# Designing a minibinder for the UPF0201 protein AKJ45_00070

The target is AKJ45_00070, a UPF0201 protein from candidate division MSBL1, or possibly one domain of it. The site combines helical surfaces with stretches of loop, and the binder is a helical miniprotein of 65 residues.

Target sequence: MRIEVRAKVHHTEDPDKIKDVIRKIFPNMNIGLEEDSVMGRNSSLDSLEQLKNKLRLQAIRDSARSVMLEGRKNNSLSFMLNRQAATVGKISFSNGETALGPIIVTIESENLDRVVDYLAPSTRGK

Starting binder: SREVAEELIDVFIPAQNELYKKGDKKKLKKIYKIYNAALVTFDRSDEASIKLYEKAIKKIRKIAQ

In silico complex, binder last:
């Protein structure tokens, strides 16, 4: 399994501040600067635990599940987070049409359904 | 101000969640447009920026009713 979190760094921005924003949602990422982007990587679902908790606490697991299922392609899923909301530790899904661009999360796995069920378990059946 | 920007975020998040559950793609596109335009002035605290956020909050609440 391979997890990647990416945010473009514009030439007027401080990449360390962008790393700090990503760490609010993904505290255990191996984060570095690659070309024009801050890149976080990890190979374990454990790196997504904070995201899982925020989706539950914000009561948005149903919409998160829909967003993630819509973002599937082959053995990969991707979705976008709003950077400004992430600055205040909140999960807000982005459509990518923001001035500074989104935080892009990409997850490669042989079992994407397991990843979706981990992050956003269905609340139906309660 | 940061306070009004946080209120906008806190209004958008549940509105998006409800419209996703309803499958209302047209209203989703509409609130994204309002949200993204307002967030251009994130961290600004001048009167025009605050009014922009307050207007966006009111519009999104109305759309998500």
């Amino acid at each position: 399994m391979r997890i990647e979190v990416r945010a473009k760094v514009h030439h007027t921005e401080d990449p360390d501040k962008i790393k700090d924003v990503i760490r609010k949602i993904f505290p255990n990422m191996n984060i570095g600067l690659e070309e024009d982007s801050v890149m976080g990587r990890n190979s374990s679902l454990d790196s997504l635990e904070q995201l899982k908790n925020k989706l539950r606490l914000q009561a948005i697991r149903d919409s998160a599940r829909s967003v993630m299922l819509e973002g599937r392609k082959n053995n990969s899923l991707s979705f976008m987070l709003n950077r400004q909301a992430a600055t205040v530790g909140k999960i807000s899904f982005s459509n990518g049409e923001t001035a500074l661009g989104p935080i892009i999360v990409t997850i490669e796995s042989e079992n994407l359904d397991r990843v979706v069920d981990y992050l956003a378990p269905s609340t139906r059946g309660k | 101000s940061r306070e009004v920007a946080e209120e906008l975020i806190d209004v958008f998040i549940p509105a998006q969640n409800e419209l996703y559950k309803k499958g209302d793609k047209k209203k989703l596109k509409k609130i994204y447009k309002i949200y993204n335009a307002a967030l251009v002035t994130f961290d600004r605290s001048d009167e025009a920026s605050i009014k922009l956020y307050e207007k966006a909050i009111k519009k999104i609440r109305k759309i998500a009713q």

At the outset, the binder's first helix faces target residues A59 to V67 and A85 to F93, while its second helix lies along the target loop from S92 to T98. All structures and outcomes here are computed, so a prediction rather than an experiment settles each comparison. Every mutant is built on the incumbent, the best design so far, and compared with it. Mutations are always in the binder.

## The target loop and the binder's first helix

What happens when the second helix takes Y32H and N36D? The predicted effect is negative. Binder Y32 hydrogen-bonds to the backbone of target F93 and rests against S94 and N95, whereas histidine reaches only S94. Binder N36 hydrogen-bonds to target N95 and the E97 backbone, but aspartate keeps only the contact with T98. Both changes plausibly loosen the hold on this loop.

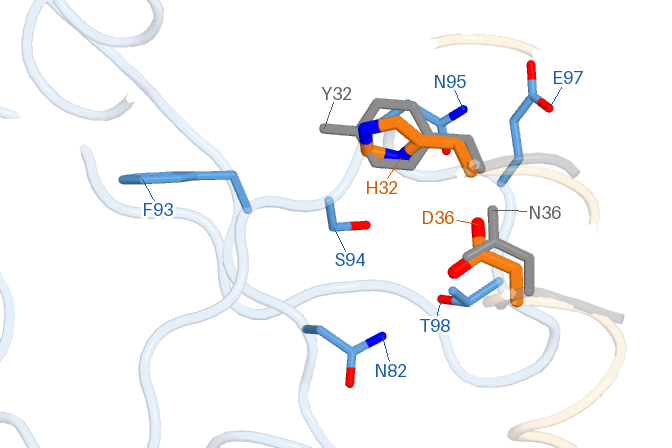
Binder N36D and Y32H near target F93, S94, N95, E97 and T98, with old side chains gray, new ones orange and target residues blue. These views use one predicted model apiece and draw its polar contacts as dashes; only those that persist from model to model count as bonds in the text.

How do E6P and I13V fare in the first helix? The mutant scores far below the incumbent. Binder E6 lies against target V88, and proline gives up that contact while probably disturbing the helix. Valine at 13 still meets target I60 and S92, though with less bulk. Either mutation could contribute.

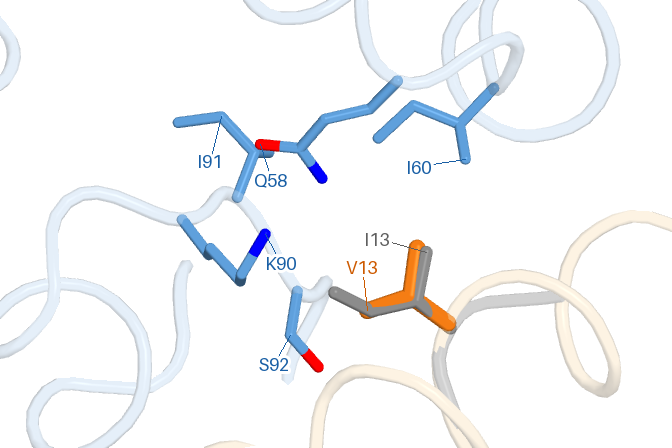
Binder I13V beside target I60, K90 and S92.

What about N17P with L39E? This pair is predicted to bind much more weakly, and the binder can no longer be placed reliably. Binder N17 had hydrogen-bonded to target S63 and the backbones of A59 and S63, while L39 only grazed N82 and Q84. Proline lacks those bonding groups and fits poorly in mid-helix, though the new charge at 39 may also matter.

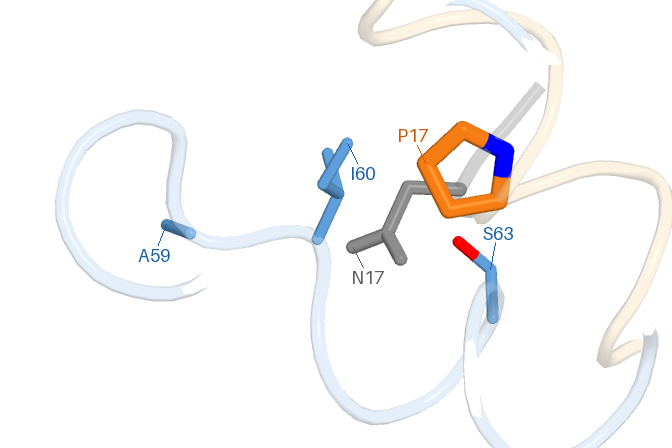
Binder N17P near target A59, I60 and S63.

Where do Y20V and A64V leave the design? They come out ahead in the prediction and are carried forward. Binder Y20 spreads over target S63, S66 and V67, while valine touches only S63. Position 64, in the third helix, has no lasting target contact either way. Binder Y32 now also leans on target F93, but Q16 and N17 lose their hydrogen bonds to the target backbone. The contacts do not explain the gain, and neither mutation can claim it alone.

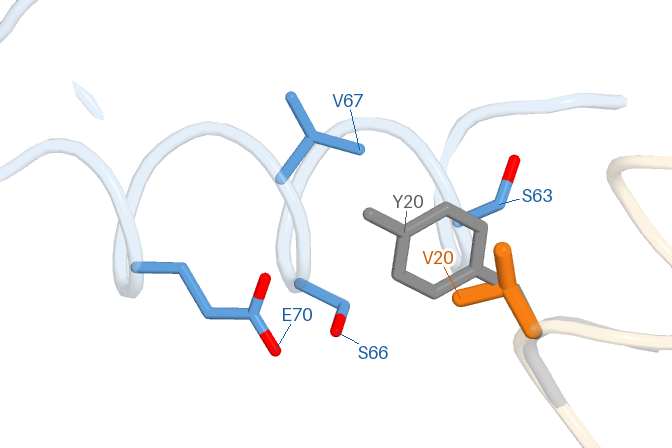
Binder Y20V beside target S63, S66 and V67.

## Around target I60, S63 and K90

How does the new incumbent respond to D10Y and L39S? The predicted effect is strongly negative, leaving the binder's position uncertain. Binder D10, in the first helix, forms a salt bridge with target K90 that neutral tyrosine cannot reproduce. Serine meanwhile replaces a leucine at the interface's edge, and may remove support within the binder.

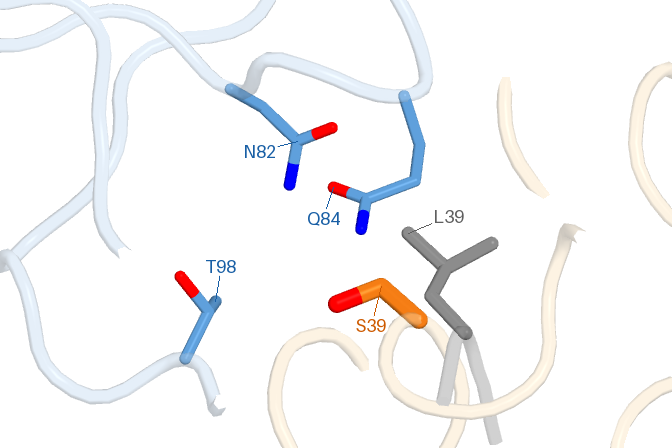
Binder L39S near target N82, Q84 and T98.

What if I13V is paired with N17Q? The mutant falls far behind in the prediction, with no dependable placement. In the incumbent, I13 sits against target K90 and S92, and N17 touches I60 and hydrogen-bonds to S63. Shortening one side chain while lengthening its neighbor a helical turn away may spoil their joint fit.

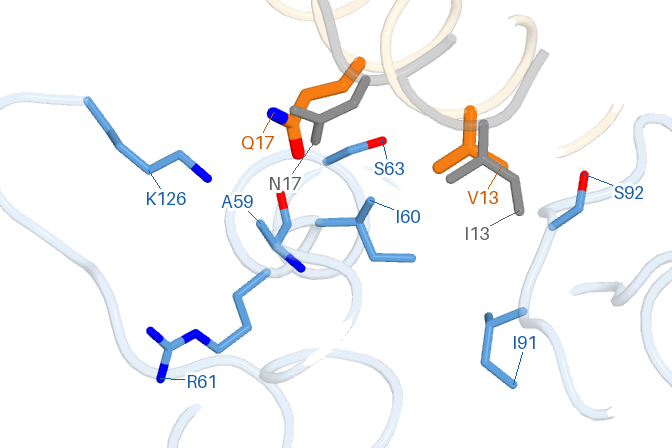
Binder N17Q and I13V near target A59, I60, S63 and S92.

What do N17D and Y32Q do together? The design scores below the incumbent. Aspartate preserves the contacts of N17 with target I60 and S63. Glutamine at 32 hydrogen-bonds to target N95 but lets go of F93 and S94. Losing the aromatic ring is a plausible cause, although the added charge at 17 cannot be excluded.

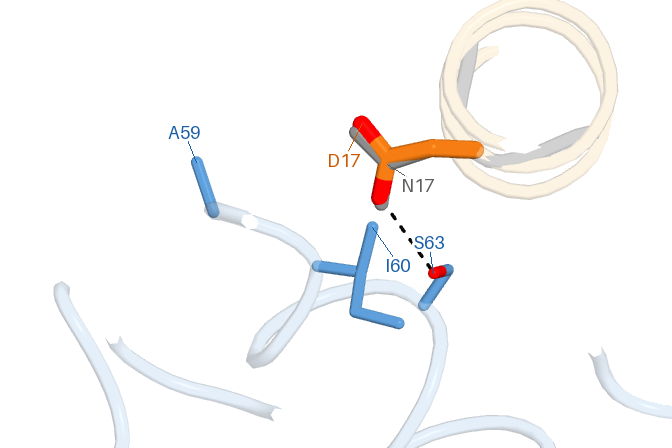
Binder N17D beside target A59, I60 and S63.

How does the first helix take R2E and I13A? Predicted binding is much weaker. Glutamate at 2 settles against target V88, which arginine only brushed. Alanine at 13, however, loses target K90 and S92 and scarcely reaches Q58 and I60. Binder N17 gains hydrogen bonds to target D62, but these apparently do not compensate.

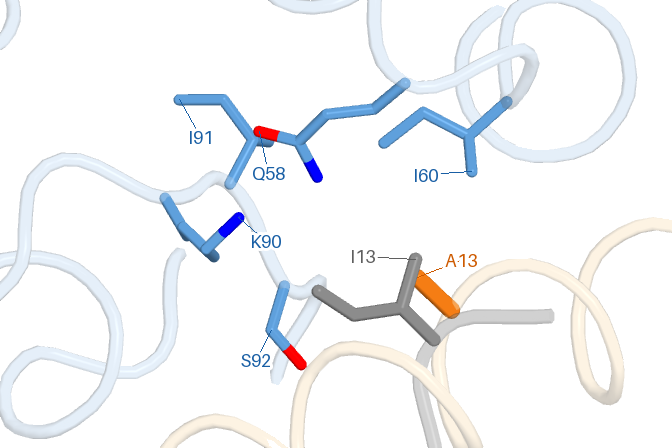
Binder I13A near target Q58, I60, K90 and S92.

What follows from I9A and D10R, side by side in the first helix? The mutant scores far lower, and no trustworthy complex emerges. Alanine removes most of the side chain that met target A85. Arginine puts a positive charge where D10 paired with target K90, so attraction probably turns into repulsion.

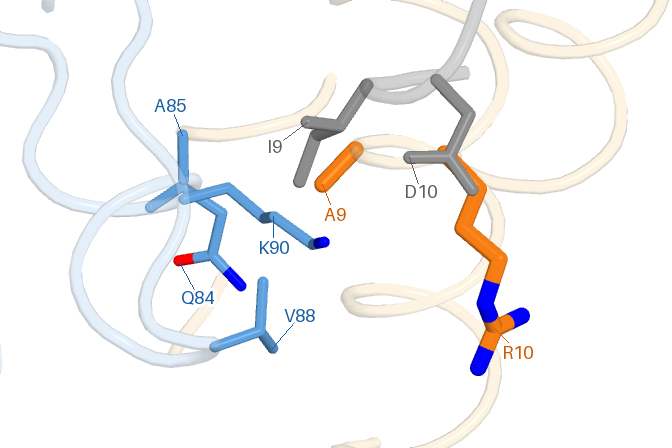
Binder I9A and D10R near target A85, V88 and K90.

## The target helix carrying A85 and V88, and nearby loops

What does E6M do alone? The prediction is essentially unchanged, and the incumbent stays. Methionine lies against target V88 just as glutamate does, suggesting that this contact needs no charge. Binder F42, in a loop, loses touch with target T87 at no evident cost.

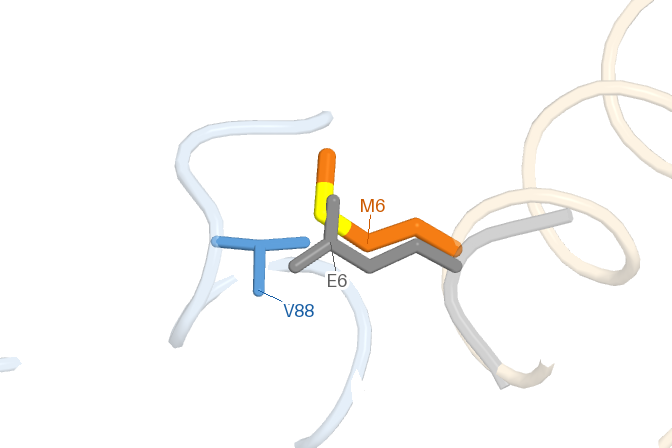
Binder E6M beside target V88.

And N17D combined with N36Y? The predicted effect is strongly negative. Aspartate again keeps the contacts at 17. Tyrosine at 36 hydrogen-bonds to target S94 and the N95 backbone, but gives up asparagine's bond to the E97 backbone. The loop may suit a compact amide better than a large ring, though N17D could share the cost.

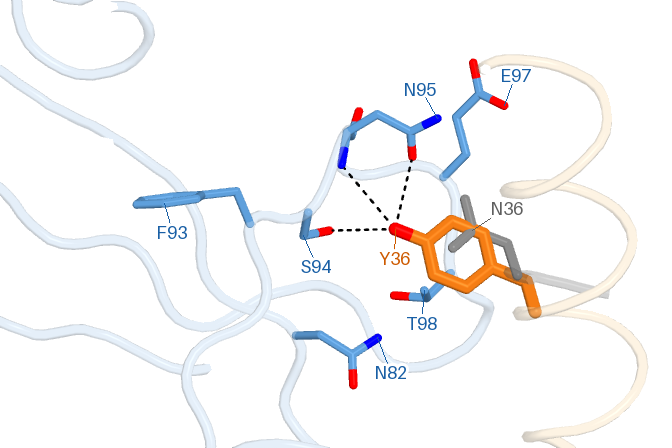
Binder N36Y near target S94, N95, E97 and T98.

How much does I9V matter by itself? It is predicted to bind far more weakly. Valine still touches target A85 and even adds K90. Binder F42 loses target T87, but that also happens harmlessly with E6M, so the contacts leave the drop unexplained. Isoleucine's extra carbon may improve the fit or support the binder's helix.

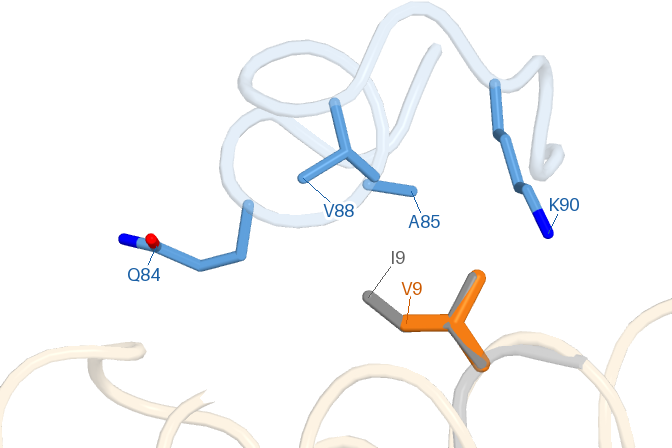
Binder I9V near target Q84, A85, V88 and K90.

What comes of D10E with V20A? The pair comes out behind in the prediction. Glutamate retains the salt bridge with target K90, while alanine at 20 only skims S63. The longer acid may be less well positioned, or alanine may cover too little surface.

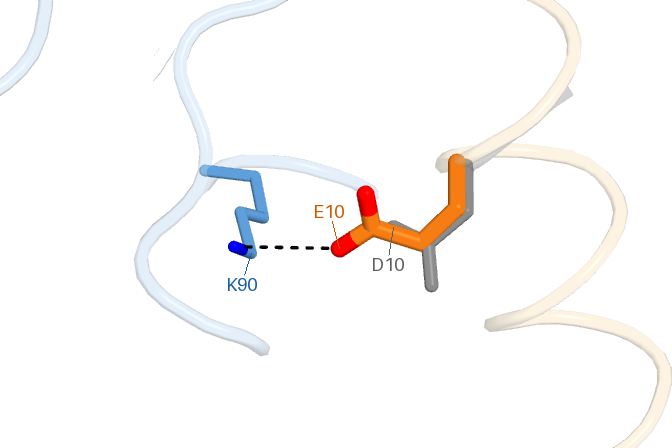
Binder D10E beside target K90.

## Target S63, F93 and their surroundings

What is the effect of N17H alone? The mutant is predicted to bind more tightly and becomes the incumbent. Like asparagine, histidine touches target I60 and hydrogen-bonds to S63. Elsewhere, binder I13 comes into contact with I60, and the backbone of binder L39 hydrogen-bonds to target Q84. The ring may offer a broader surface while keeping the polar link, seating the binder better.

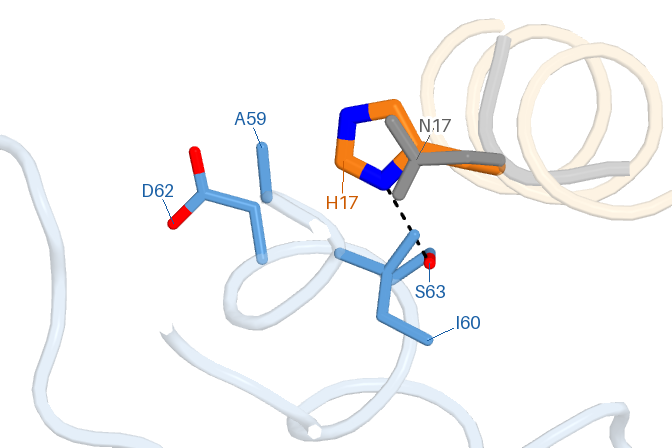
Binder N17H beside target A59, I60, D62 and S63.

How do Y32S and N36Q perform on this background? They score far below the incumbent. Serine at 32 loses all lasting contact with the target, including the hydrogen bond to the F93 backbone. Glutamine at 36 keeps target N95 and T98 but misses the E97 backbone. The loop again seems sensitive to side-chain shape and reach.

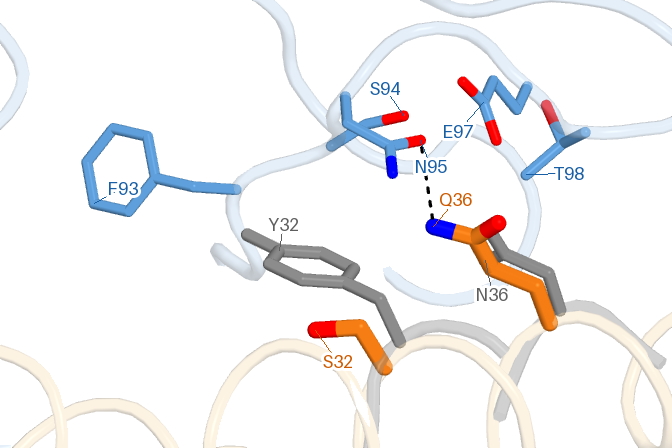
Binder Y32S and N36Q near target F93, S94, N95, E97 and T98.

What happens with I13A and L19G? The predicted effect is large and negative. Alanine keeps target I60, and its backbone hydrogen-bonds to S63, but it loses K90 and S92. Binder H17 shifts from I60 and S63 toward D62, and V20 leaves S63. Position 19 has no regular target contact before or after, yet glycine could destabilize the first helix and add to the displacement.

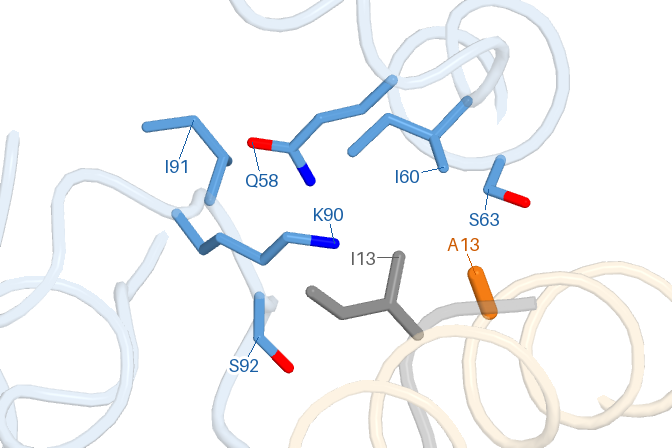
Binder I13A near target I60, S63, K90 and S92.

Where do Q16F and Y53H land? The mutant scores above the incumbent, and both mutations are kept. Binder Q16 only brushes target S63, V67 and F93, whereas phenylalanine nestles against V67 and F93. Position 53, in the third helix, stays clear of the target. The new hydrophobic contact is the likelier explanation, although Q16F is never tested alone.

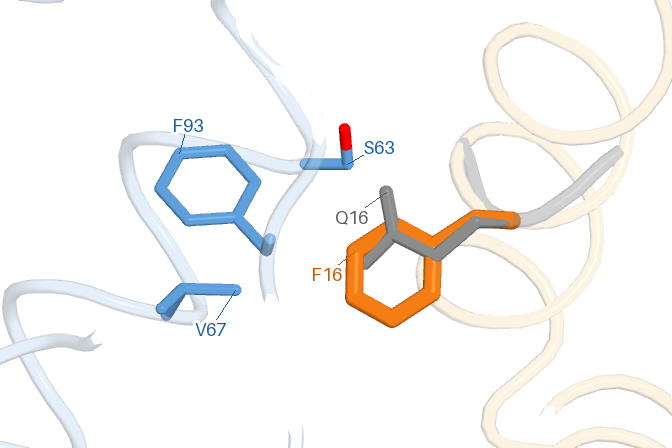
Binder Q16F beside target S63, V67 and F93.

## The whole interface

The best design carries Q16F, N17H, Y20V, Y53H and A64V. It is predicted to bind far more tightly than the starting binder, and its interface is modelled with confidence.

Final binder: SREVAEELIDVFIPAFHELVKKGDKKKLKKIYKIYNAALVTFDRSDEASIKLHEKAIKKIRKIVQ

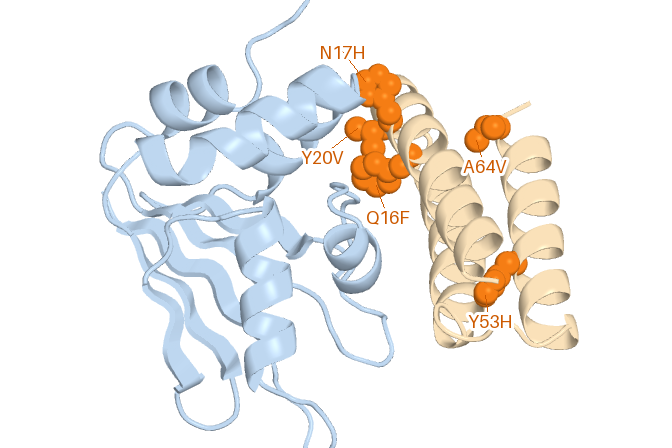
The final complex, with the target pale blue, the binder pale orange and side chains that differ from the start shown as orange spheres.

Along the binder's first helix, the predictions favor isoleucine at 9 against target A85, and at 13 against I60, K90 and S92. They favor aspartate at 10 opposite target K90, and histidine at 17 to touch I60 and hydrogen-bond to S63. Phenylalanine at 16, against target V67 and F93, and valine at 20, against S63, also belong to the preferred design, though each arrives with another mutation. Position 6 accepts glutamate or methionine beside target V88.

On the second helix, the predictions favor keeping Y32 and N36, which hydrogen-bond to the target loop at F93, N95 and E97. Binder Y35 bonds to target S92 and F42 touches Q84, but neither is varied.

The predictions argue against smaller side chains at 9 and 13, removing the negative charge at 10, replacing Y32 or N36, and placing proline or glycine in the first helix. Of these warnings, only the one at position 9 is backed by a mutation tested alone. The rest are inferred from pairs.